User: The target is a PAS domain-containing protein from Methylococcales, possibly just one domain of it. The binder is an antibody Fv.

Target sequence: MKNPLTENEQFLLQIKELTTSLNHVKAYVFTKDKQLRYTYANSKVCQLFNCPLEEIIGKTDEAFFDLETAEKLHSNDRRVINNNEHLEFEETNIIKETLEKRIYSCVKTPLHDSENNVIGLCGIASDITKQRSLEEQVAKQTKLIEKMLANKSLMMEAATKSLIKNIF

Starting Fv: VH: QVQLQQSGPELVRPGVSVKISCKGSGYTFTNQKMHWVKQSHAESLEWIGVIVFDSGKTNYNQKFKDKATMTVDISSSTAYLELARLTSEDSAIYYCARSMMIGRRFAYWGQGTLVTVSS VL: DIVMTQTPKFLLVSAGDKVTITCKASQSIKKYLTWYQQKPGQSPKLLIYYVSNRQTGVPDRFTGSGYGTDFTFTISTVQAEDLAVYFCQQTYRFPYTFGGGTKVEIK

This is the structural model for those sequences.
């Protein structure tokens, strides 16, 4: 019979199980400390940065993004930490060479220790660029359909008026 | 872990076109940009341009816009550089180099492809 | 095009010496300056990005400084394996341009 797991072994197993779950989420999941250094990143973040987790831990965003983008990310991160504030927002990042946009739906929330002190933040981001493009396409098609229906209603109204006029 | 593998050396005659490949391994390239760089001699590096992998959109150095054509094949994680109407001035080593989508840092380079144009 | 002028073009030094390479831009590139090392027969290797940040795995002896138009790259105590050509690059305005390179040889 195996010895029962120690408390430390139980925590390590739980961490492994949660990490496995986070690596199967279709979103970028990460945490940062109060100096905005990465403390965790899931496999999607590692794929985005194209480097292993150990090269991400301890780094700040300028190691991975343009300076302009890193400054914007830090501004939101500072707001979460300094104000103890949960944020939901959209980030638009620009590919400098082509001016193409990448749009992300972001959630950032403060992390607390057992004494409820802010020790960092947790972030979740999803690339919604394609979804936003499709939504814009649907909105344009919907407006076109509404215009066509209004024109058909005007034509039907005109036909009805002409019919009434001919009775008299 | 990330590796960029370029196609082998080309020895060609003037006036011929050549197409160089750069294949990535370990990841899909949908969040990446591929740059191409010409090295004519040990102290001469020139940026040819960049292609965004998932959109196929490009930005060319004007010096190369009539010489070079960059393309990508997303399904094979491969970028291509085609050089048209080769002359002896096109003899060089050509590198692919990768940057993140939101970034301008060439962190990973292919091994280079030697193109030699001889009469 | 932004012209990147590197000096000196050539350095012959002894192991343990301090190496200093300068790079001047023809107009301001703010902090968009990168340093590469190219050892004989190899492709360029990124050493320093945004003027002063070392790429992962780059030893502490490699440092950079500067802003705007004047940039400095330093190897504090050069070692035999540092024999290479060193390039600066600006990525501020298109086309991206490289300096002419500095060849460092060890006696």
């Amino acid at each position: 019979m195996k010895n029962p797991l120690t408390e430390n072994e139980q925590f390590l197993l739980q961490i492994k199980e949660l990490t496995t779950s986070l690596n199967h989420v279709k979103a970028y999941v990460f945490t940062k400390d109060k100096q905005l250094r990465y403390t965790y990143a899931n496999s999607k973040v590692c794929q985005l940065f194209n480097c292993p987790l150990e090269e991400i831990i301890g780094k700040t965003d300028e190691a991975f993004f343009d300076l302009e983008t890193a400054e914007k990310l830090h501004s939101n991160d500072r707001r979460v930490i300094n104000n103890n504030e949960h944020l939901e927002f959209e980030e638009t990042n620009i590919i400098k060479e082509t001016l193409e946009k990448r749009i992300y739906s972001c959630v950032k929330t403060p992390l607390h220790d057992s004494e409820n002190n802010v020790i960092g933040l947790c972030g979740i981001a999803s690339d919604i660029t394609k979804q936003r493009s499709l939504e814009e396409q649907v909105a344009k098609q919907t407006k076109l359909i509404e215009k066509m229906l209004a024109n058909k209603s005007l034509m039907m109204e005109a036909a009805t008026k002409s019919l009434i006029k001919n009775i008299f | 872990q990330v590796q960029l593998q370029q196609s082998g050396p080309e020895l060609v005659r003037p006036g011929v076109s050549v197409k160089i490949s750069c294949k990535g391994s370990g990841y899909t390239f949908t969040n990446q940009k591929m740059h191409w760089v010409k090295q004519s001699h040990a102290e001469s590096l020139e940026w040819i341009g960049v292609i965004v992998f998932d959109s196929g959109k490009t930005n060319y150095n004007q010096k190369f816009k009539d010489k070079a054509t960059m393309t990508v094949d997303i399904s094979s994680s491969t970028a291509y550089l085609e050089l048209a109407r080769l002359t002896s001035e096109d003899s060089a080593i050509y590198y692919c180099a990768r940057s993140m989508m939101i970034g301008r840092r060439f962190a990973y380079w292919g091994q280079g492809t030697l193109v030699t144009v001889s009469s | 095009d932004i012209v990147m002028t590197q000096t000196p073009k050539f350095l012959l030094v002894s192991a343990g010496d301090k190496v200093t390479i300068t790079c001047k831009a023809s107009q301001s590139i703010k902090k968009y300056l990168t340093w590469y090392q190219q050892k004989p027969g190899q492709s360029p290797k990124l050493l320093i990005y945004y003027v002063s940040n070392r790429q992962t795995g780059v030893p502490d002896r490699f440092t950079g400084s500067g802003y705007g138009t004047d940039f400095t790259f330093t190897i504090s105590t050069v070692q035999a394996e540092d024999l290479a050509v060193y390039f600066c690059q600006q990525t501020y305005r298109f086309p991206y341009t490289f300096g002419g390179g500095t060849k460092v040889e060890i006696k």

What is the site like?

Expert: It combines helical residues such as Phe49, Phe64 and Glu68, strand residues such as Ile95 and Arg102, and loop residues such as Phe65, Asp66, Lys96 and Glu97. Target residues have no prefix, while H: and L: mark the antibody's heavy and light chains, each numbered sequentially. All structures and binding outcomes here are computed from modelled interfaces, not measured. Each design is built on and compared with the template, the best design so far.

User: Is a design with H:Tyr27 to Gln and H:Ile102 to Lys worse at binding than the template?

Expert: Yes, it is predicted to be far worse. Position H:27 only grazes the target either way. H:Ile102, in CDR-H3, rests against Phe65, Thr69, Asn93, Ile94 and Ile95. Lysine keeps the backbone hydrogen bond with Asp66 and reaches Tyr104, but loses Thr69 and both isoleucines. A charge probably suits this largely nonpolar patch poorly.

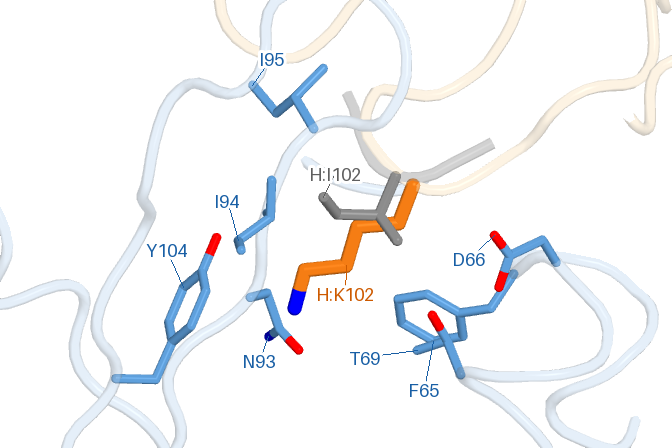
H:Ile102 to Lys near Phe65, Ile94 and Ile95, with the old side chain gray, the new one orange and target residues blue. In every panel, a dashed line is a polar contact in that particular model; only those that persist from model to model count as bonds in the text.

User: Would you expect H:Met101 to Trp with L:Phe94 to Asn to destabilise the complex?

Expert: No, predicted stability stays about the same, so the template stands. Tryptophan keeps methionine's contact with Ile95 and adds Arg102. In CDR-L3, asparagine gives up phenylalanine's packing against Lys96 and Glu97. Gains and losses may cancel, or neither position may be demanding.

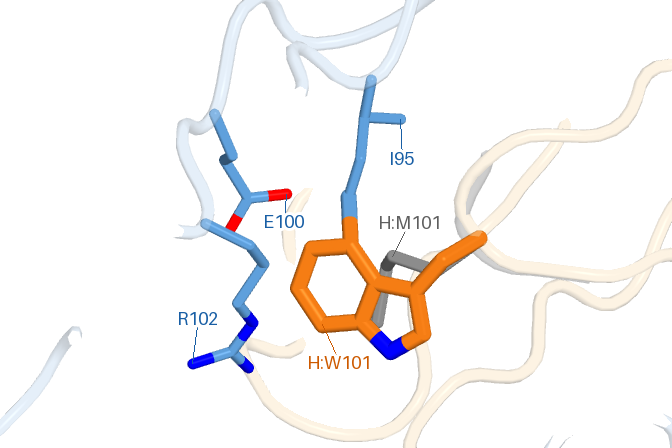
H:Met101 to Trp beside Ile95 and Arg102.

User: Is H:Met100 to Thr with H:Arg105 to Pro an upgrade?

Expert: No, it's a large predicted downgrade. H:Met100 lies against Leu48, Phe49 and Phe64, whereas the shorter, more polar threonine meets Phe49 and Asn50. Proline loses the hydrogen bond from H:Arg105 to the Ala63 backbone and may also distort CDR-H3. Either substitution could be responsible.

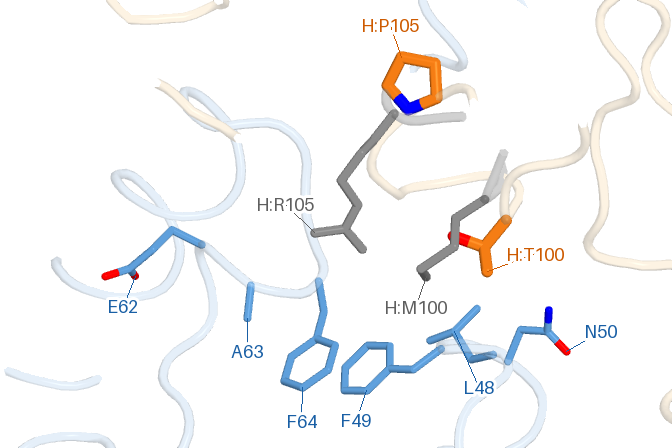
H:Met100 to Thr and H:Arg105 to Pro near Phe49, Ala63 and Phe64.

User: Would H:Met100 to Leu with H:Phe106 to Leu compromise the binder's hold?

Expert: Unlikely; the hold is predicted to tighten, and this design becomes the template. H:Leu100 loses Leu48 but, unlike threonine, stays against both Phe49 and Phe64. Leucine is hydrophobic and less flexible than methionine, which may suit these rings. Position H:106 has no stable target contact before or after, so the contacts alone don't explain the gain.

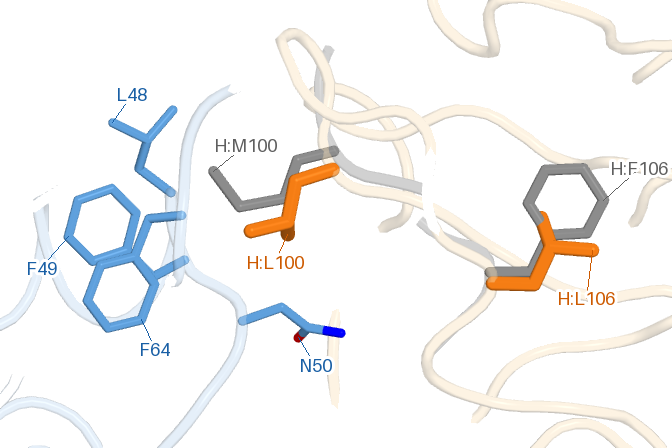
H:Met100 to Leu and H:Phe106 to Leu, shown with Phe49 and Phe64.

User: Which way does H:Ile102 to Pro with L:Tyr50 to Phe shift affinity?

Expert: Sharply downward in the prediction, and the model cannot place this design reliably. In the template, H:Ile102 bonds backbone to backbone with Asp66, and L:Tyr50 hydrogen-bonds to the Phe65 backbone. Proline lacks an amide hydrogen and phenylalanine a hydroxyl, so both bonds may be at risk, though the new contacts are unknown.

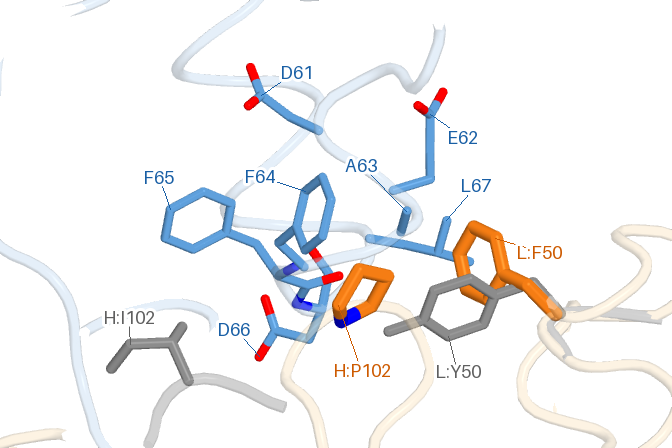
H:Ile102 to Pro and L:Tyr50 to Phe, laid onto the template's pose near Phe65, Asp66 and Leu67.

User: Does a design with H:Asp54 to Ile and L:Tyr49 to Gly bind less well than the template?

Expert: Yes, predicted binding is worse. H:Asp54 in CDR-H2 forms a salt bridge with Arg102, which uncharged isoleucine merely brushes. Glycine removes the framework ring that rests on Ala63. New contacts from L:Tyr32 and L:Tyr50 apparently don't compensate.

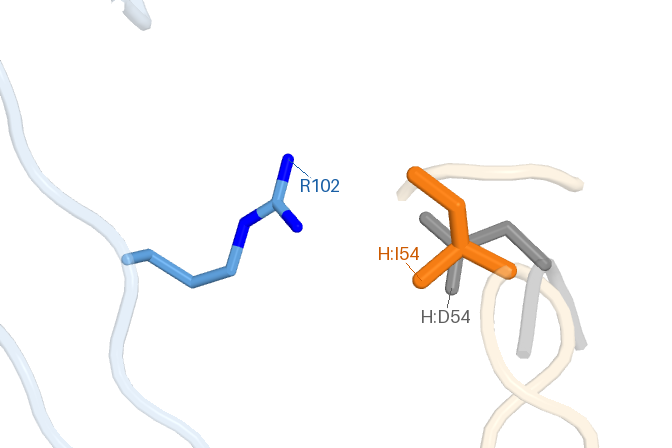
H:Asp54 to Ile beside Arg102.

User: Would L:Phe94 to Trp with L:Tyr96 to Ile destabilise the complex?

Expert: Yes, it is predicted to be greatly destabilised. Tryptophan meets Lys96 and Glu97 as phenylalanine does. L:Tyr96, however, packs against Glu97 and hydrogen-bonds to it, and isoleucine does neither. Losing that partner for the carboxylate is the likelier cause, though tryptophan's bulk may contribute.

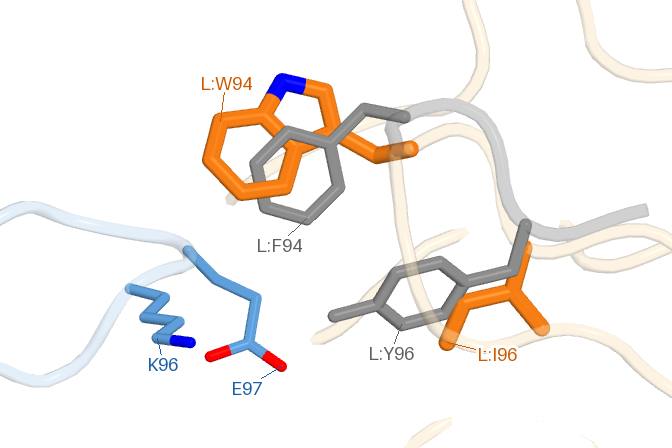
L:Phe94 to Trp and L:Tyr96 to Ile beside Lys96 and Glu97.

User: Is H:Thr58 to Pro with L:Tyr32 to Arg an upgrade?

Expert: No, the prediction is a large downgrade. In CDR-L1, arginine trades tyrosine's packing against Leu67 for salt bridges with Asp66 and Glu68, but H:Arg104 already pairs with those acids, so positive charges may crowd. H:Ile102 also loses Phe65. Proline removes only a glancing contact with Thr98, yet could strain the CDR-H2 backbone.

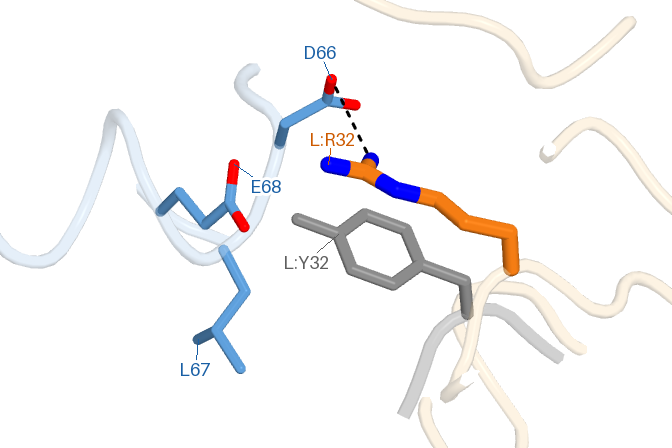
L:Tyr32 to Arg near Asp66, Leu67 and Glu68.

User: Would H:Ile102 to Phe with L:Arg93 to Asp loosen the hold?

Expert: Unlikely; the modelled hold tightens, making this the new template. Phenylalanine keeps Phe65, Asn93, Ile95 and the Asp66 backbone bond. It gives up Thr69 but adds Ile94, Arg102 and Tyr104, so a flat ring seems to fill this patch better. Position L:93 has no lasting target contact in either form, though the charge reversal could contribute.

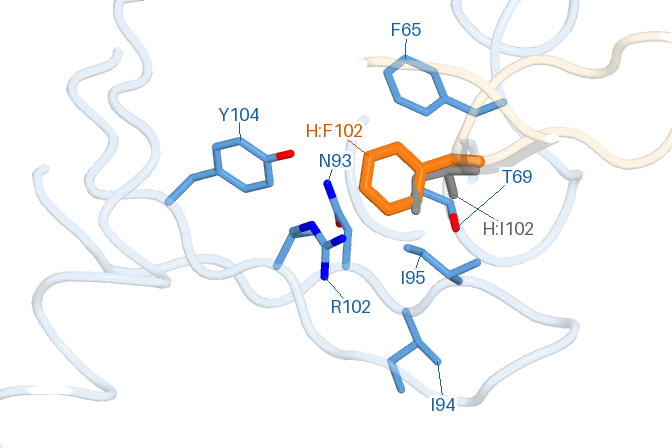
H:Ile102 to Phe among Phe65, Ile95, Arg102 and Tyr104.

User: Predict how L:Thr91 to Asp with L:Phe94 to Val shifts affinity.

Expert: Upward; predicted affinity rises, and both substitutions join the template. Valine keeps Glu97 but leaves Lys96, which now forms a salt bridge with L:Asp93. The smaller side chain may make room for that pairing. Position L:91 stays off the target, though its new charge could favor the nearby lysine, so the credit can't be assigned.

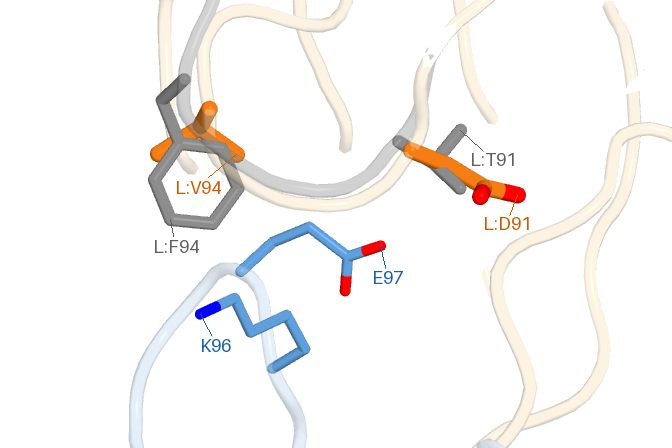
L:Phe94 to Val and L:Thr91 to Asp, shown with Lys96 and Glu97.

User: Is a design with H:Phe102 to Trp and L:Tyr32 to Trp a worse binder than the template?

Expert: Yes, it is predicted to be worse. H:Trp102 keeps all of phenylalanine's contacts and adds Leu48. In this template, L:Tyr32 lies along Asp66, Leu67 and Glu68, hydrogen-bonding to Glu68 and the backbone there. L:Trp32 retains only packing against Glu68. That loss is the more apparent cause, although H:Trp102 could also be too bulky.

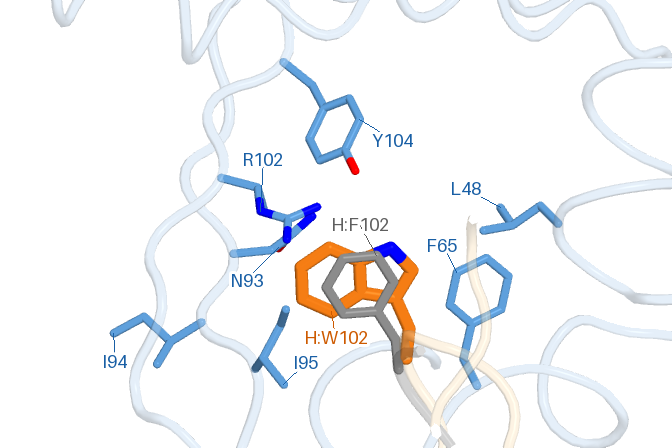
H:Phe102 to Trp near Leu48, Phe65 and Tyr104.

User: Would you expect H:Met101 to Lys with H:Phe102 to Tyr to destabilise the complex?

Expert: No, computed stability is about the same, and the template stays. Tyrosine preserves phenylalanine's contacts and adds a hydrogen bond to Tyr104. Lysine still touches Ile95 but brings a positive charge near Arg102. The bond and the repulsion may offset each other, or both may be minor.

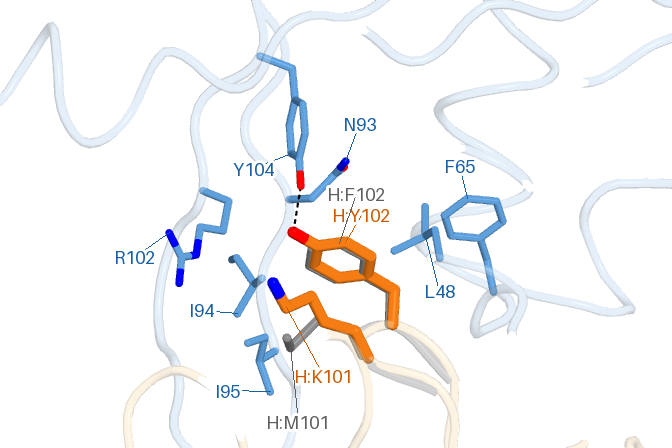
H:Phe102 to Tyr and H:Met101 to Lys near Ile95, Arg102 and Tyr104.

User: Is L:Tyr32 to Pro with L:Tyr92 to Phe an upgrade?

Expert: No, it's a predicted downgrade. Proline only skims Leu67, giving up tyrosine's hydrogen bonds and its packing along Asp66 to Glu68. Position L:92 hardly reaches Lys96 with either ring, so L:32 is the likelier source.

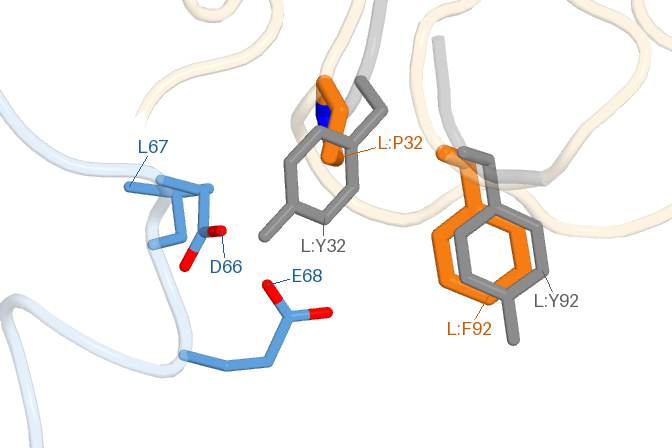
L:Tyr32 to Pro and L:Tyr92 to Phe, shown with Asp66, Leu67 and Glu68.

User: Would H:Gln32 to Asn with H:Ala107 to Asp compromise the hold?

Expert: Unlikely; the predicted hold stays about the same, and neither is kept. In CDR-H1, the shorter asparagine loses glutamine's hydrogen bond and packing with Asn50, and H:Arg98 leaves Asn50 too. Position H:107 remains off the target. Asn50 therefore seems to contribute little.

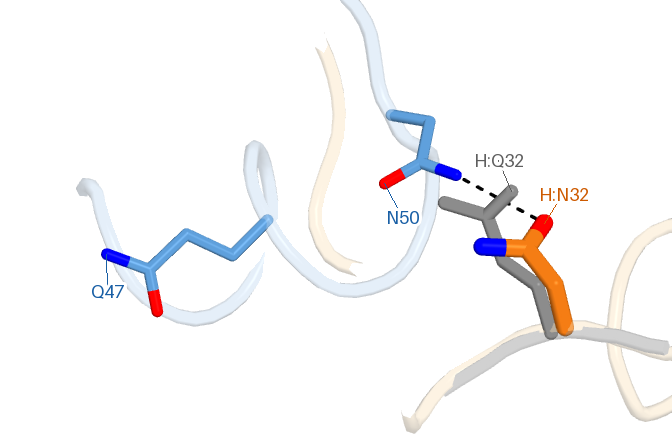
H:Gln32 to Asn near Gln47 and Asn50.

User: Which way does H:Phe102 to Tyr with L:Asp93 to Ser move affinity?

Expert: Neither way; predicted affinity is about unchanged, so the template stands. Tyrosine again hydrogen-bonds to Tyr104, though here it loses Arg102. Serine gives up the Lys96 salt bridge, while the L:Tyr92 backbone gains a hydrogen bond to that lysine. The bridge appears replaceable.

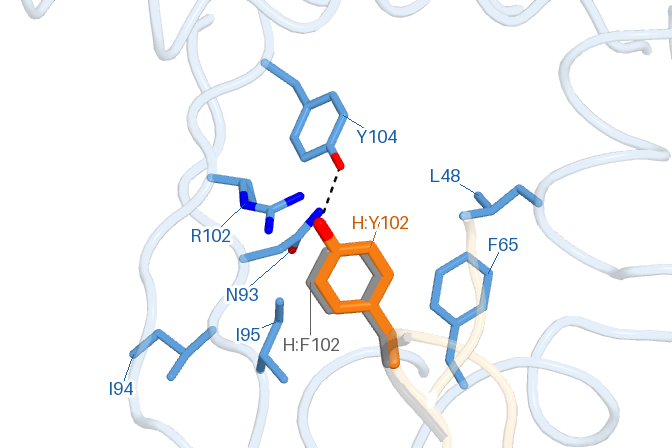
H:Phe102 to Tyr among Phe65, Ile95 and Tyr104.

User: Which design is best overall?

Expert: The one combining H:Met100 to Leu, H:Ile102 to Phe, H:Phe106 to Leu, L:Thr91 to Asp, L:Arg93 to Asp and L:Phe94 to Val. It is predicted to bind far better than the start, with a confidently modelled interface.

Final Fv: VH: QVQLQQSGPELVRPGVSVKISCKGSGYTFTNQKMHWVKQSHAESLEWIGVIVFDSGKTNYNQKFKDKATMTVDISSSTAYLELARLTSEDSAIYYCARSLMFGRRLAYWGQGTLVTVSS VL: DIVMTQTPKFLLVSAGDKVTITCKASQSIKKYLTWYQQKPGQSPKLLIYYVSNRQTGVPDRFTGSGYGTDFTFTISTVQAEDLAVYFCQQDYDVPYTFGGGTKVEIK

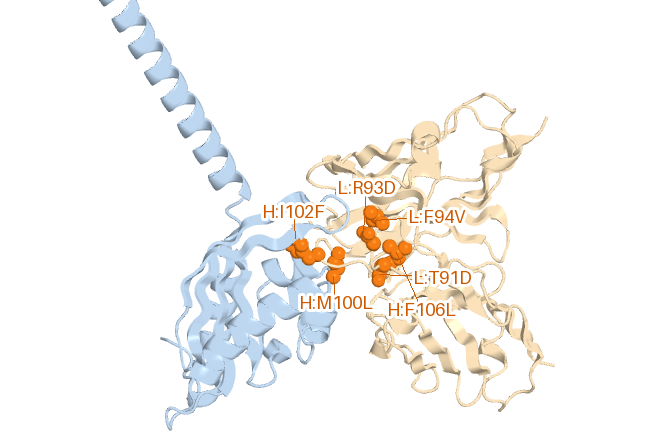
The whole final complex, with the target pale blue, the binder pale orange and side chains that differ from the start as orange spheres.

User: What does this target want from a binder?

Expert: Substitutions came in pairs, so individual roles are inferred. The predictions favor a nonpolar CDR-H3 centre: leucine at H:100 against Phe49 and Phe64, and phenylalanine or tyrosine at H:102 against Phe65, Ile95 and Tyr104, with its backbone bonded to Asp66.

Around that, they favor tyrosines at L:32 for Asp66 to Glu68, L:50 for the Phe65 backbone and L:96 for Glu97, plus an acid at H:54 facing Arg102. H:Lys33 and H:Arg104 pair with target acids but are never varied. Valine at L:94 with aspartates at L:91 and L:93 fares well, though L:93 seems tolerant, as do H:32 and H:101.

The predictions argue against lysine at H:102, threonine at H:100, prolines in these loops, stripping the ring from L:49, and replacing L:Tyr32, even with a residue that adds salt bridges.